The target was the cell division protein SepF from Actinomycetes: MIRTLRPKDYNEVLHVGHFFRKGDPVLMDLTEVTDDVARQLVDFCAGLICGRGGEMERLDRRLFLLQPPARPRIDAAHIPDLAHVAD

The starting binder was a 119-residue nanobody: QLQLVESGGGLVQPGGSLRLSCEASGSLSNVIFSAWYRQAPGKQRELVAWILSDGDTRYADSVKGRFTISRDNAKNTVYLQMNSLRPEDTAIYYCAAVESIRFRGSHHWGKGTPVTVSS

The two are predicted to dock like this:
């Protein structure tokens, strides 16, 4: 159920998003990346939390626990296409 | 309200061993992350070892091969077996547990058990 992922770059962090959206808690281990990369990946996860809910908790300097919301509403997500909001 | 009580700390000579215990006041079934942290005087607290609800274990590089974390759900207890102890392992050791967000995602800490490694 809980998954440990060690994304090294922006492409790999998409896997964190994938499992998070499936409702799996994710332990994100960033010990092998630079501070700048770690900040970028944490910013991606903060956006994921902002858009979908849940929590992100720092367990250590480079270790983050993402917990998806307790009640995932996959079928009821009626968020409009944001590309059309800025006209 | 999950409470964590550590025990097993003490004074030990370099090269010695200690086993720390962290007894929870209730079931660990909702705990997805259990860990031991330590804090030496004048230093920041650091994560030492952790065990996930699926049984996966991880360790800080400074303790790999010497420390082993384990979890006994029947006894609601998390252990840290510390072997080949060094003076640098001297610290107060804290047990921590994080519950699933379905139970409000509470982060719980014990009060700590001191470990001193000295000749």
């Amino acid at each position: 159920m809980i998954r440990t992922l060690r994304p090294k770059d922006y492409n790999e962090v998409l896997h964190v998003g994938h499992f998070f959206r499936k409702g799996d808690p994710v332990l994100m281990d960033l010990t092998e990346v630079t501070d700048d990369v770690a900040r970028q990946l944490v910013d991606f996860c903060a956006g994921l939390i902002c858009g979908r809910g849940g929590e992100m908790e720092r367990l250590d300097r480079r270790l983050f626990l993402l917990q998806p919301p307790a009640r995932p509403r996959i079928d009821a997500a009626h968020i409009p296409d944001l590309a059309h909001v800025a006209d | 309200q999950l409470q964590l009580v550590e025990s097993g700390g003490g004074l030990v000579q370099p090269g010695g061993s200690l086993r720390l215990s962290c007894e929870a006041s209730g079931s660990l079934s909702n705990v997805i992350f259990s860990a031991w942290y330590r804090q030496a005087p004048g230093k920041q607290r650091e994560l030492v070892a952790w065990i996930l609800s699926d049984g996966d274990t991880r360790y800080a590089d400074s303790v790999k091969g010497r420390f082993t974390i384990s979890r006994d759900n029947a006894k609601n207890t998390v252990y840290l077996q510390m072997n080949s102890l060094r003076p640098e392992d001297t610290a107060i050791y804290y047990c921590a547990a994080v519950e699933s967000i379905r139970f409000r995602g509470s982060h719980h800490w014990g009060k700590g058990t001191p470990v001193t490694v000295s000749s």

The site lay across the target's strands and neighbouring loops. Target I2, L27, L59, L63 and L65 formed a hydrophobic patch, covered by binder I32 and F33 from CDR1, W50 and L52 from CDR2, and V98 from CDR3. CDR3 also reached the polar target residues E55, E57 and Q67, while framework Y37 hydrogen-bonded to the backbone of target L59.

Numbering runs sequentially along each chain and follows no antibody scheme. All structures and binding effects here were computed, and none was measured.

## Candidate 1: H107R

With H107R, the modelled interaction got stronger. The CDR3 histidine had rested against target E57 and hydrogen-bonded to it. Arginine formed a salt bridge with E57, packed against target L59 and hydrogen-bonded to the backbone of target R58. Its charge and reach probably suited this acidic strand, and the variant became the incumbent, the design on which further changes were made.

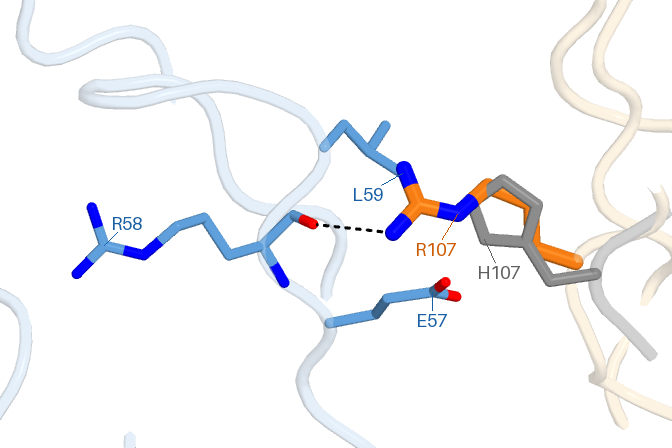
H107R beside target E57, R58 and L59, with the old side chain gray, the new one orange and target residues blue. These views use one predicted model apiece and draw its polar contacts as dashes; the description keeps to bonds found in a majority of the models.

## Candidate 2: R58K

R58K left predicted binding about the same and was not kept. In CDR2, lysine gained a salt bridge to target D29 but, like arginine, sat near the positive target R6. That lingering repulsion may have limited the benefit.

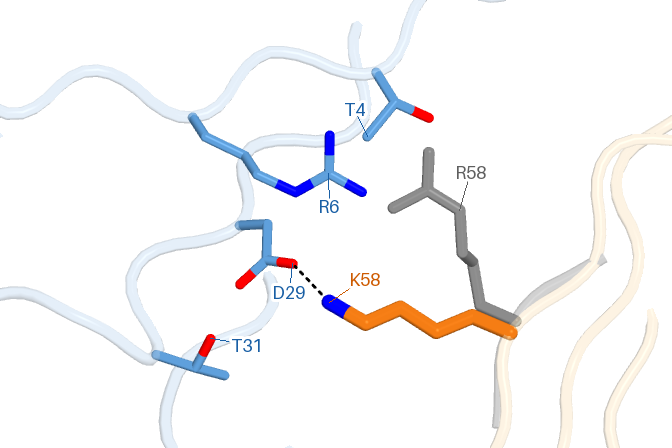
R58K with target T4, R6, D29 and T31.

## Candidate 3: F33Y

The F33Y variant was expected to be a much weaker binder. The CDR1 phenylalanine had packed against target L59, whereas the variant could not be placed reliably. The added hydroxyl may have been hard to accommodate on a hydrophobic surface.

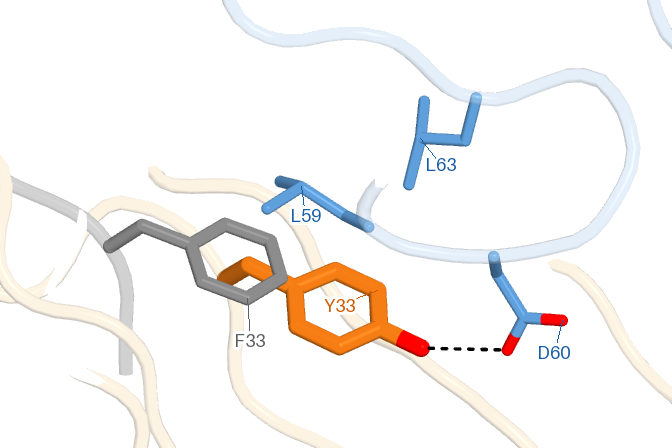
F33Y near target L59, D60 and L63.

## Candidate 4: I101R+F103G

I101R+F103G greatly weakened the modelled interaction. In CDR3, I101 had lain against target G54, E55 and Q67, while F103 had no persistent contact. No dependable binding geometry emerged, and the effect of the new charge could not be separated from that of a more flexible loop.

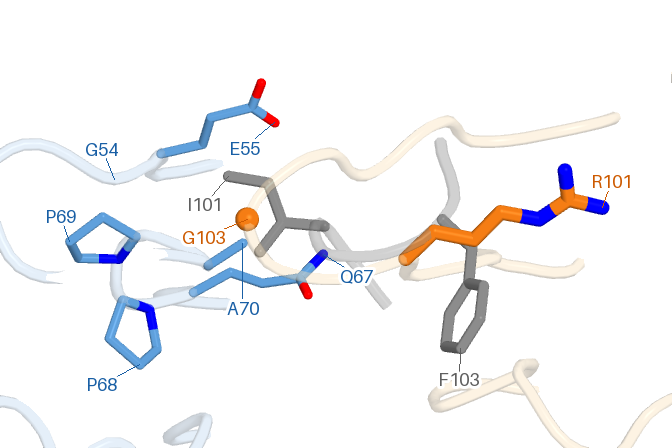
I101R+F103G laid onto the incumbent's pose, with target G54, E55 and Q67 to A70.

## Candidate 5: F33T+R107S

Predicted binding fell sharply with F33T+R107S, and the binder's placement became uncertain. The pair removed both the ring against target L59 and the salt bridge to target E57. Either loss could have been responsible.

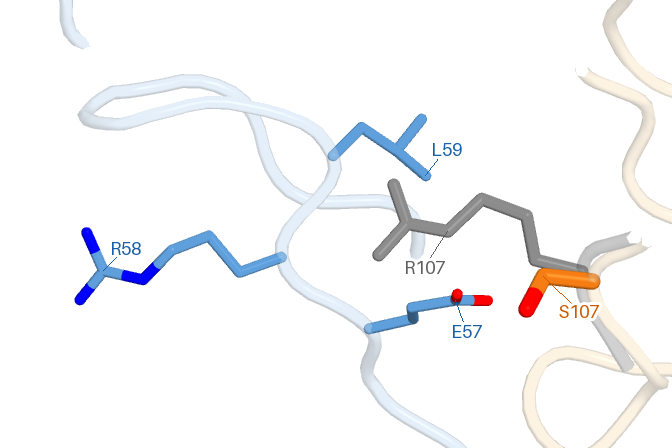
R107S laid onto the incumbent's pose, beside target E57, R58 and L59.

## Candidate 6: R102E

R102E made little difference to the modelled interaction, so the incumbent stayed. Both side chains at this CDR3 position leaned on target A70. Neither formed a salt bridge, which may be why reversing the charge was tolerated.

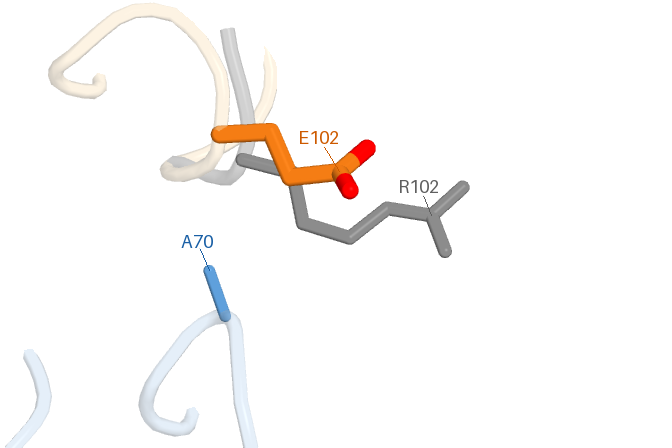
R102E next to target A70.

## Candidate 7: R107Q

R107Q was expected to give a far weaker binder. The nanobody shifted, and glutamine only grazed target E57 and L59, without arginine's salt bridge or its hydrogen bond to the target backbone. A neutral amide was apparently a poor substitute beside this carboxylate.

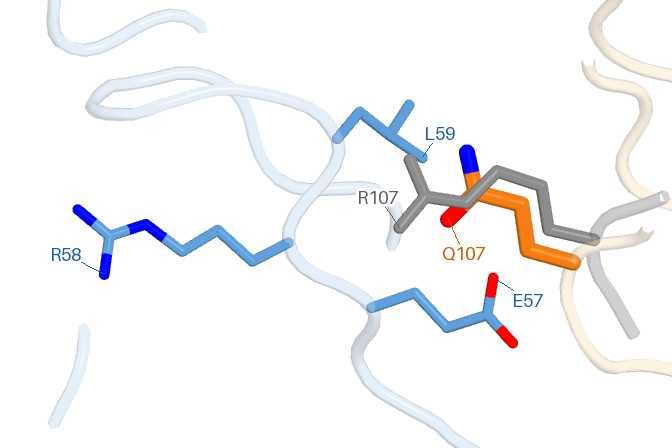
R107Q with target E57, R58 and L59.

## Candidate 8: I32D

The modelled interaction got much weaker with I32D. In the incumbent, this CDR1 isoleucine packed against target P25, L65 and Q67. Aspartate kept P25 and hydrogen-bonded to Q67 but lost L65. Binder W50 also left target L27, and binder I101 lost its backbone hydrogen bond to Q67. Putting a charge against the hydrophobic patch probably cost more than the new bond returned.

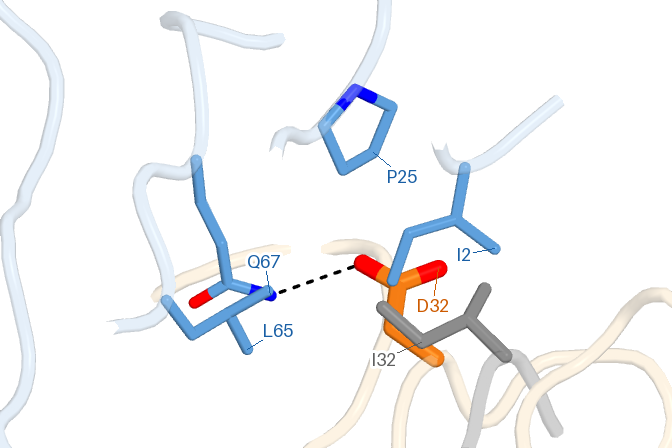
I32D among target I2, P25, L65 and Q67.

## Candidate 9: R107N

R107N caused a large drop in predicted binding. The binder moved, leaving asparagine away from target E57 and just brushing target I49 and C50. Binder I101 lost target G54, and binder R102 lost target A70, suggesting that R107 had helped hold CDR3 in register.

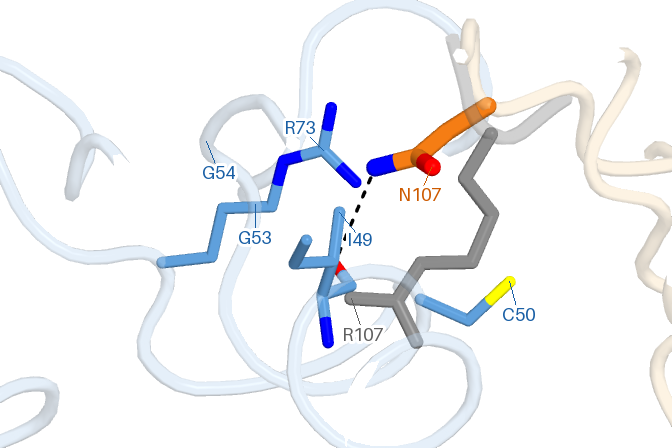
R107N with the old binder laid onto the new pose, near target I49, C50, G53, G54 and R73.

## Candidate 10: I101F

The I101F variant was expected to bind about as well as the incumbent and was not adopted. Phenylalanine kept the backbone hydrogen bond to target Q67 but gave up isoleucine's packing against G54, E55 and Q67. Elsewhere, binder I32 gained target I2 and binder R102 lost target A70. Side-chain packing at 101 therefore seemed dispensable.

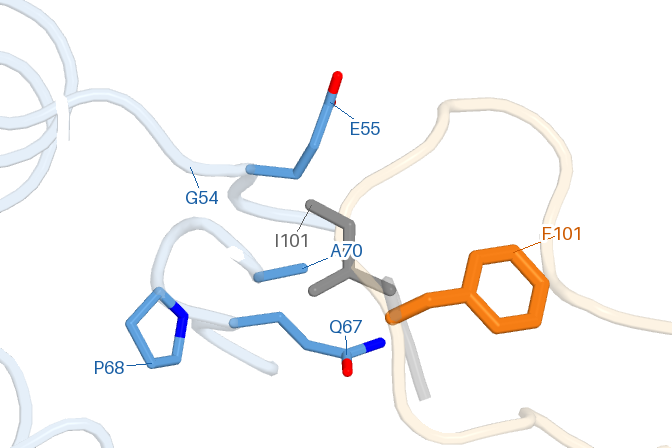
I101F with target G54, E55, Q67, P68 and A70.

## Candidate 11: I101Y

With I101Y, the modelled interaction was essentially unchanged, and isoleucine stayed. Tyrosine retained the backbone bond to target Q67, moved its packing to target P25, P68 and R71, and hydrogen-bonded to the backbone of target G23. Binder I32 gained target I2, binder R104 made a backbone hydrogen bond to target E55, and binder R102 lost target A70. The new contacts apparently did no more than replace the old.

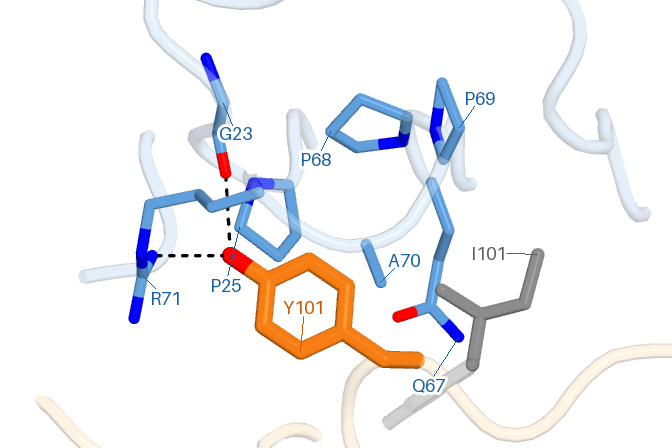
I101Y beside target G23, P25 and Q67 to R71.

## Candidate 12: L52I

L52I had no appreciable effect on predicted binding and was not carried forward. The CDR2 leucine had touched target I2 and L27, whereas isoleucine reached only I2. Perhaps in compensation, binder F33 picked up target L27 and L63, and binder I32 reached target I2.

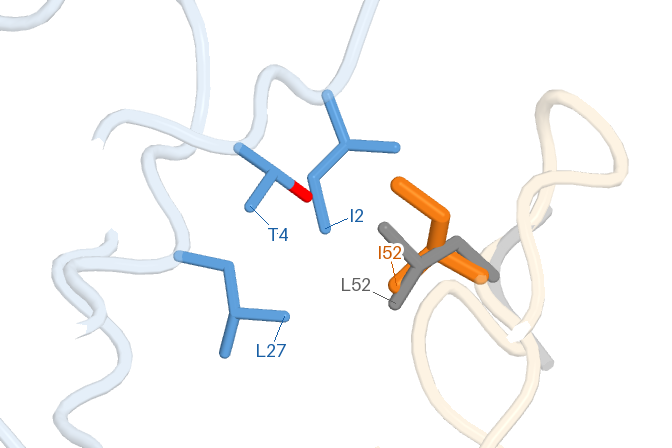
L52I near target I2, T4 and L27.

## Candidate 13: S100E+R107S

S100E+R107S made the modelled interaction far weaker, with no trustworthy placement of the binder. In CDR3, S100 had only skimmed target Q67. Losing the R107 salt bridge to target E57 was a likely cause, given the single changes there, although the added glutamate may have contributed.

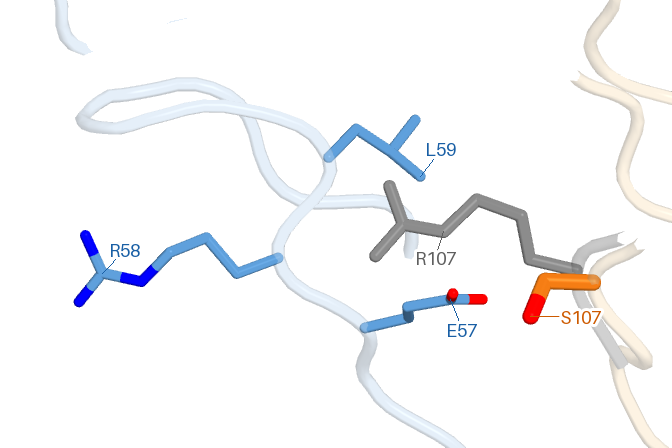
R107S laid onto the incumbent's pose, with target E57, R58 and L59.

## Candidate 14: R107Y

The R107Y variant was expected to be a weaker binder. Tyrosine still packed against target E57 but lost the salt bridge, the L59 contact and the bond to the target R58 backbone. The remaining ring contact may explain why it fared less badly than glutamine or asparagine.

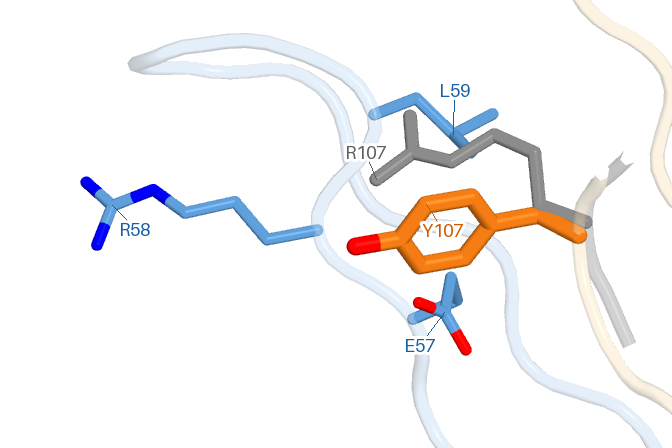
R107Y beside target E57, R58 and L59.

## Candidate 15: L52W+D54Y

Predicted binding was much weaker for L52W+D54Y. Both original CDR2 residues had contacted target I2, and L52 also met target L27. Two large rings may have crowded this corner, but the complex could not be modelled reliably, and neither change was tested alone.

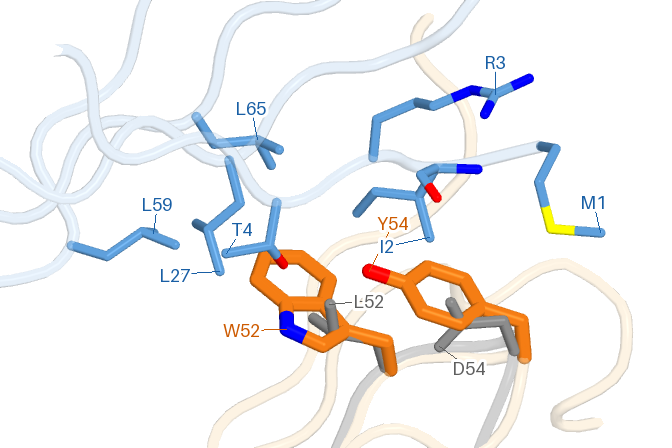
L52W+D54Y laid onto the incumbent's pose, with target M1 to T4, L27, L59 and L65.

## Candidate 16: D54M

D54M weakened the modelled interaction severely. Aspartate had packed against target I2, which methionine scarcely reached despite being hydrophobic. That small difference in contact did not explain so large a loss.

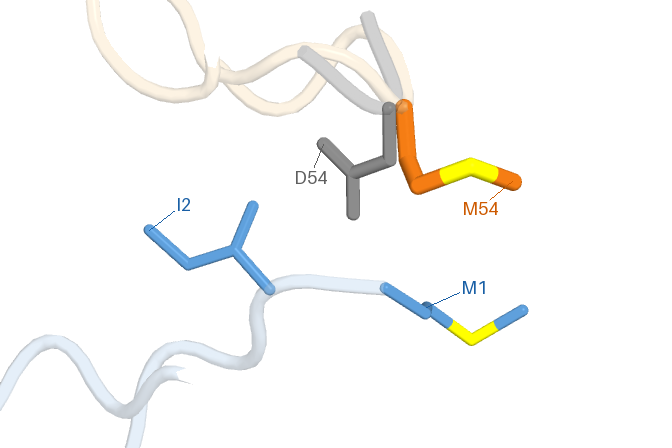
D54M next to target M1 and I2.

## Candidate 17: L52T

The L52T variant was expected to be a stronger binder and became the incumbent. Threonine kept target I2 and released L27, while binder F33 gained target L27 and L63 and binder I32 gained I2. L52I had produced the same rearrangement without benefit, so these contacts alone did not account for the gain. Threonine's smaller size or polarity may have mattered.

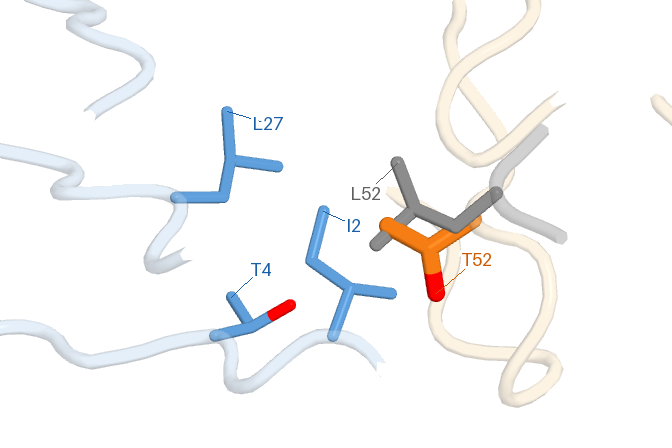
L52T with target I2, T4 and L27.

## Candidate 18: R58K+G105L

With R58K+G105L, the modelled interaction got stronger, and both changes were kept. Binder R58 had by now formed salt bridges with target D29 and E32. Lysine retained only the D29 bridge, packed against that residue and hydrogen-bonded to target T31, still close to target R6.

In CDR3, G105 had made no lasting contact, whereas leucine packed against target E55, L65 and Q67 and made a backbone hydrogen bond to E55. Binder S100 gained a hydrogen bond to Q67 as binder I32 and E99 lost their contacts with it, and binder F103 settled against target P69 and A70. The earlier neutral result for R58K pointed toward leucine as the larger contributor, but the background had changed and G105L was never tested alone.

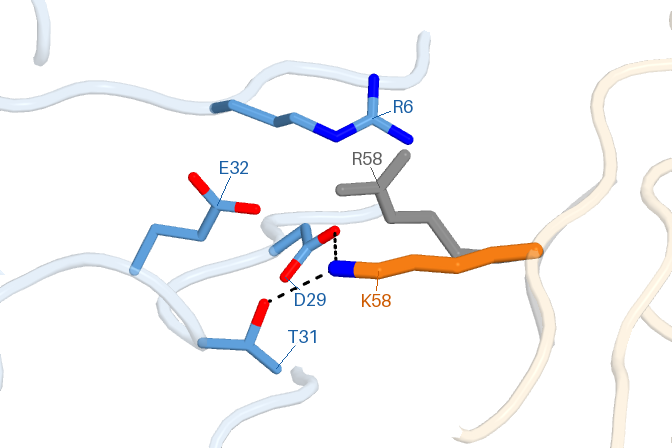
R58K among target R6, D29, T31 and E32.

## The resulting design

The best design carried L52T+R58K+G105L+H107R. It was expected to be a far stronger binder than the start, and its interface was predicted with confidence.

Its sequence was: QLQLVESGGGLVQPGGSLRLSCEASGSLSNVIFSAWYRQAPGKQRELVAWITSDGDTKYADSVKGRFTISRDNAKNTVYLQMNSLRPEDTAIYYCAAVESIRFRLSRHWGKGTPVTVSS

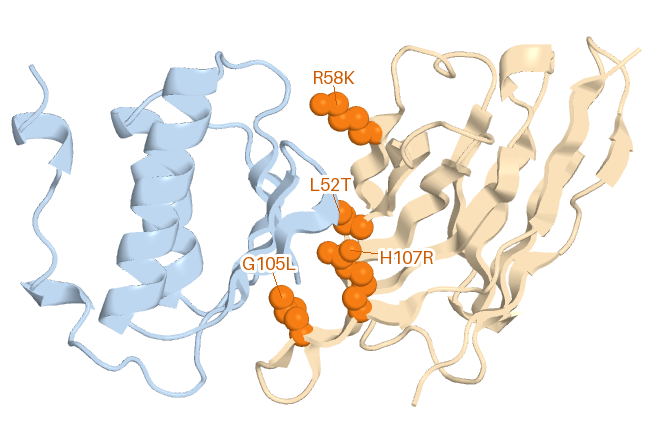
The whole final complex, with the target pale blue, the binder pale orange and side chains that differ from the start as orange spheres.

## What SepF wants from a binder

The predictions favored arginine at binder position 107, where a long, positive side chain could pair with target E57 and reach the adjacent backbone. Histidine and tyrosine did less well, and the neutral amides did far worse. Over the hydrophobic patch, they favored nonpolar binder I32 and F33, accompanied by W50 and V98, which were never varied.

Around that core, the preferred binder had a small threonine at 52 and aspartate at 54 near target I2. It also combined lysine at 58, facing target D29, with leucine at 105, against target L65. Binder position 101 tolerated aromatic rings with its backbone bond to target Q67 intact, and 102 accepted either charge.

The changes to avoid, by these predictions, were giving up arginine at 107, putting aspartate at 32, adding a hydroxyl to the ring at 33, and using methionine at 54, along with the pairs L52W+D54Y and I101R+F103G.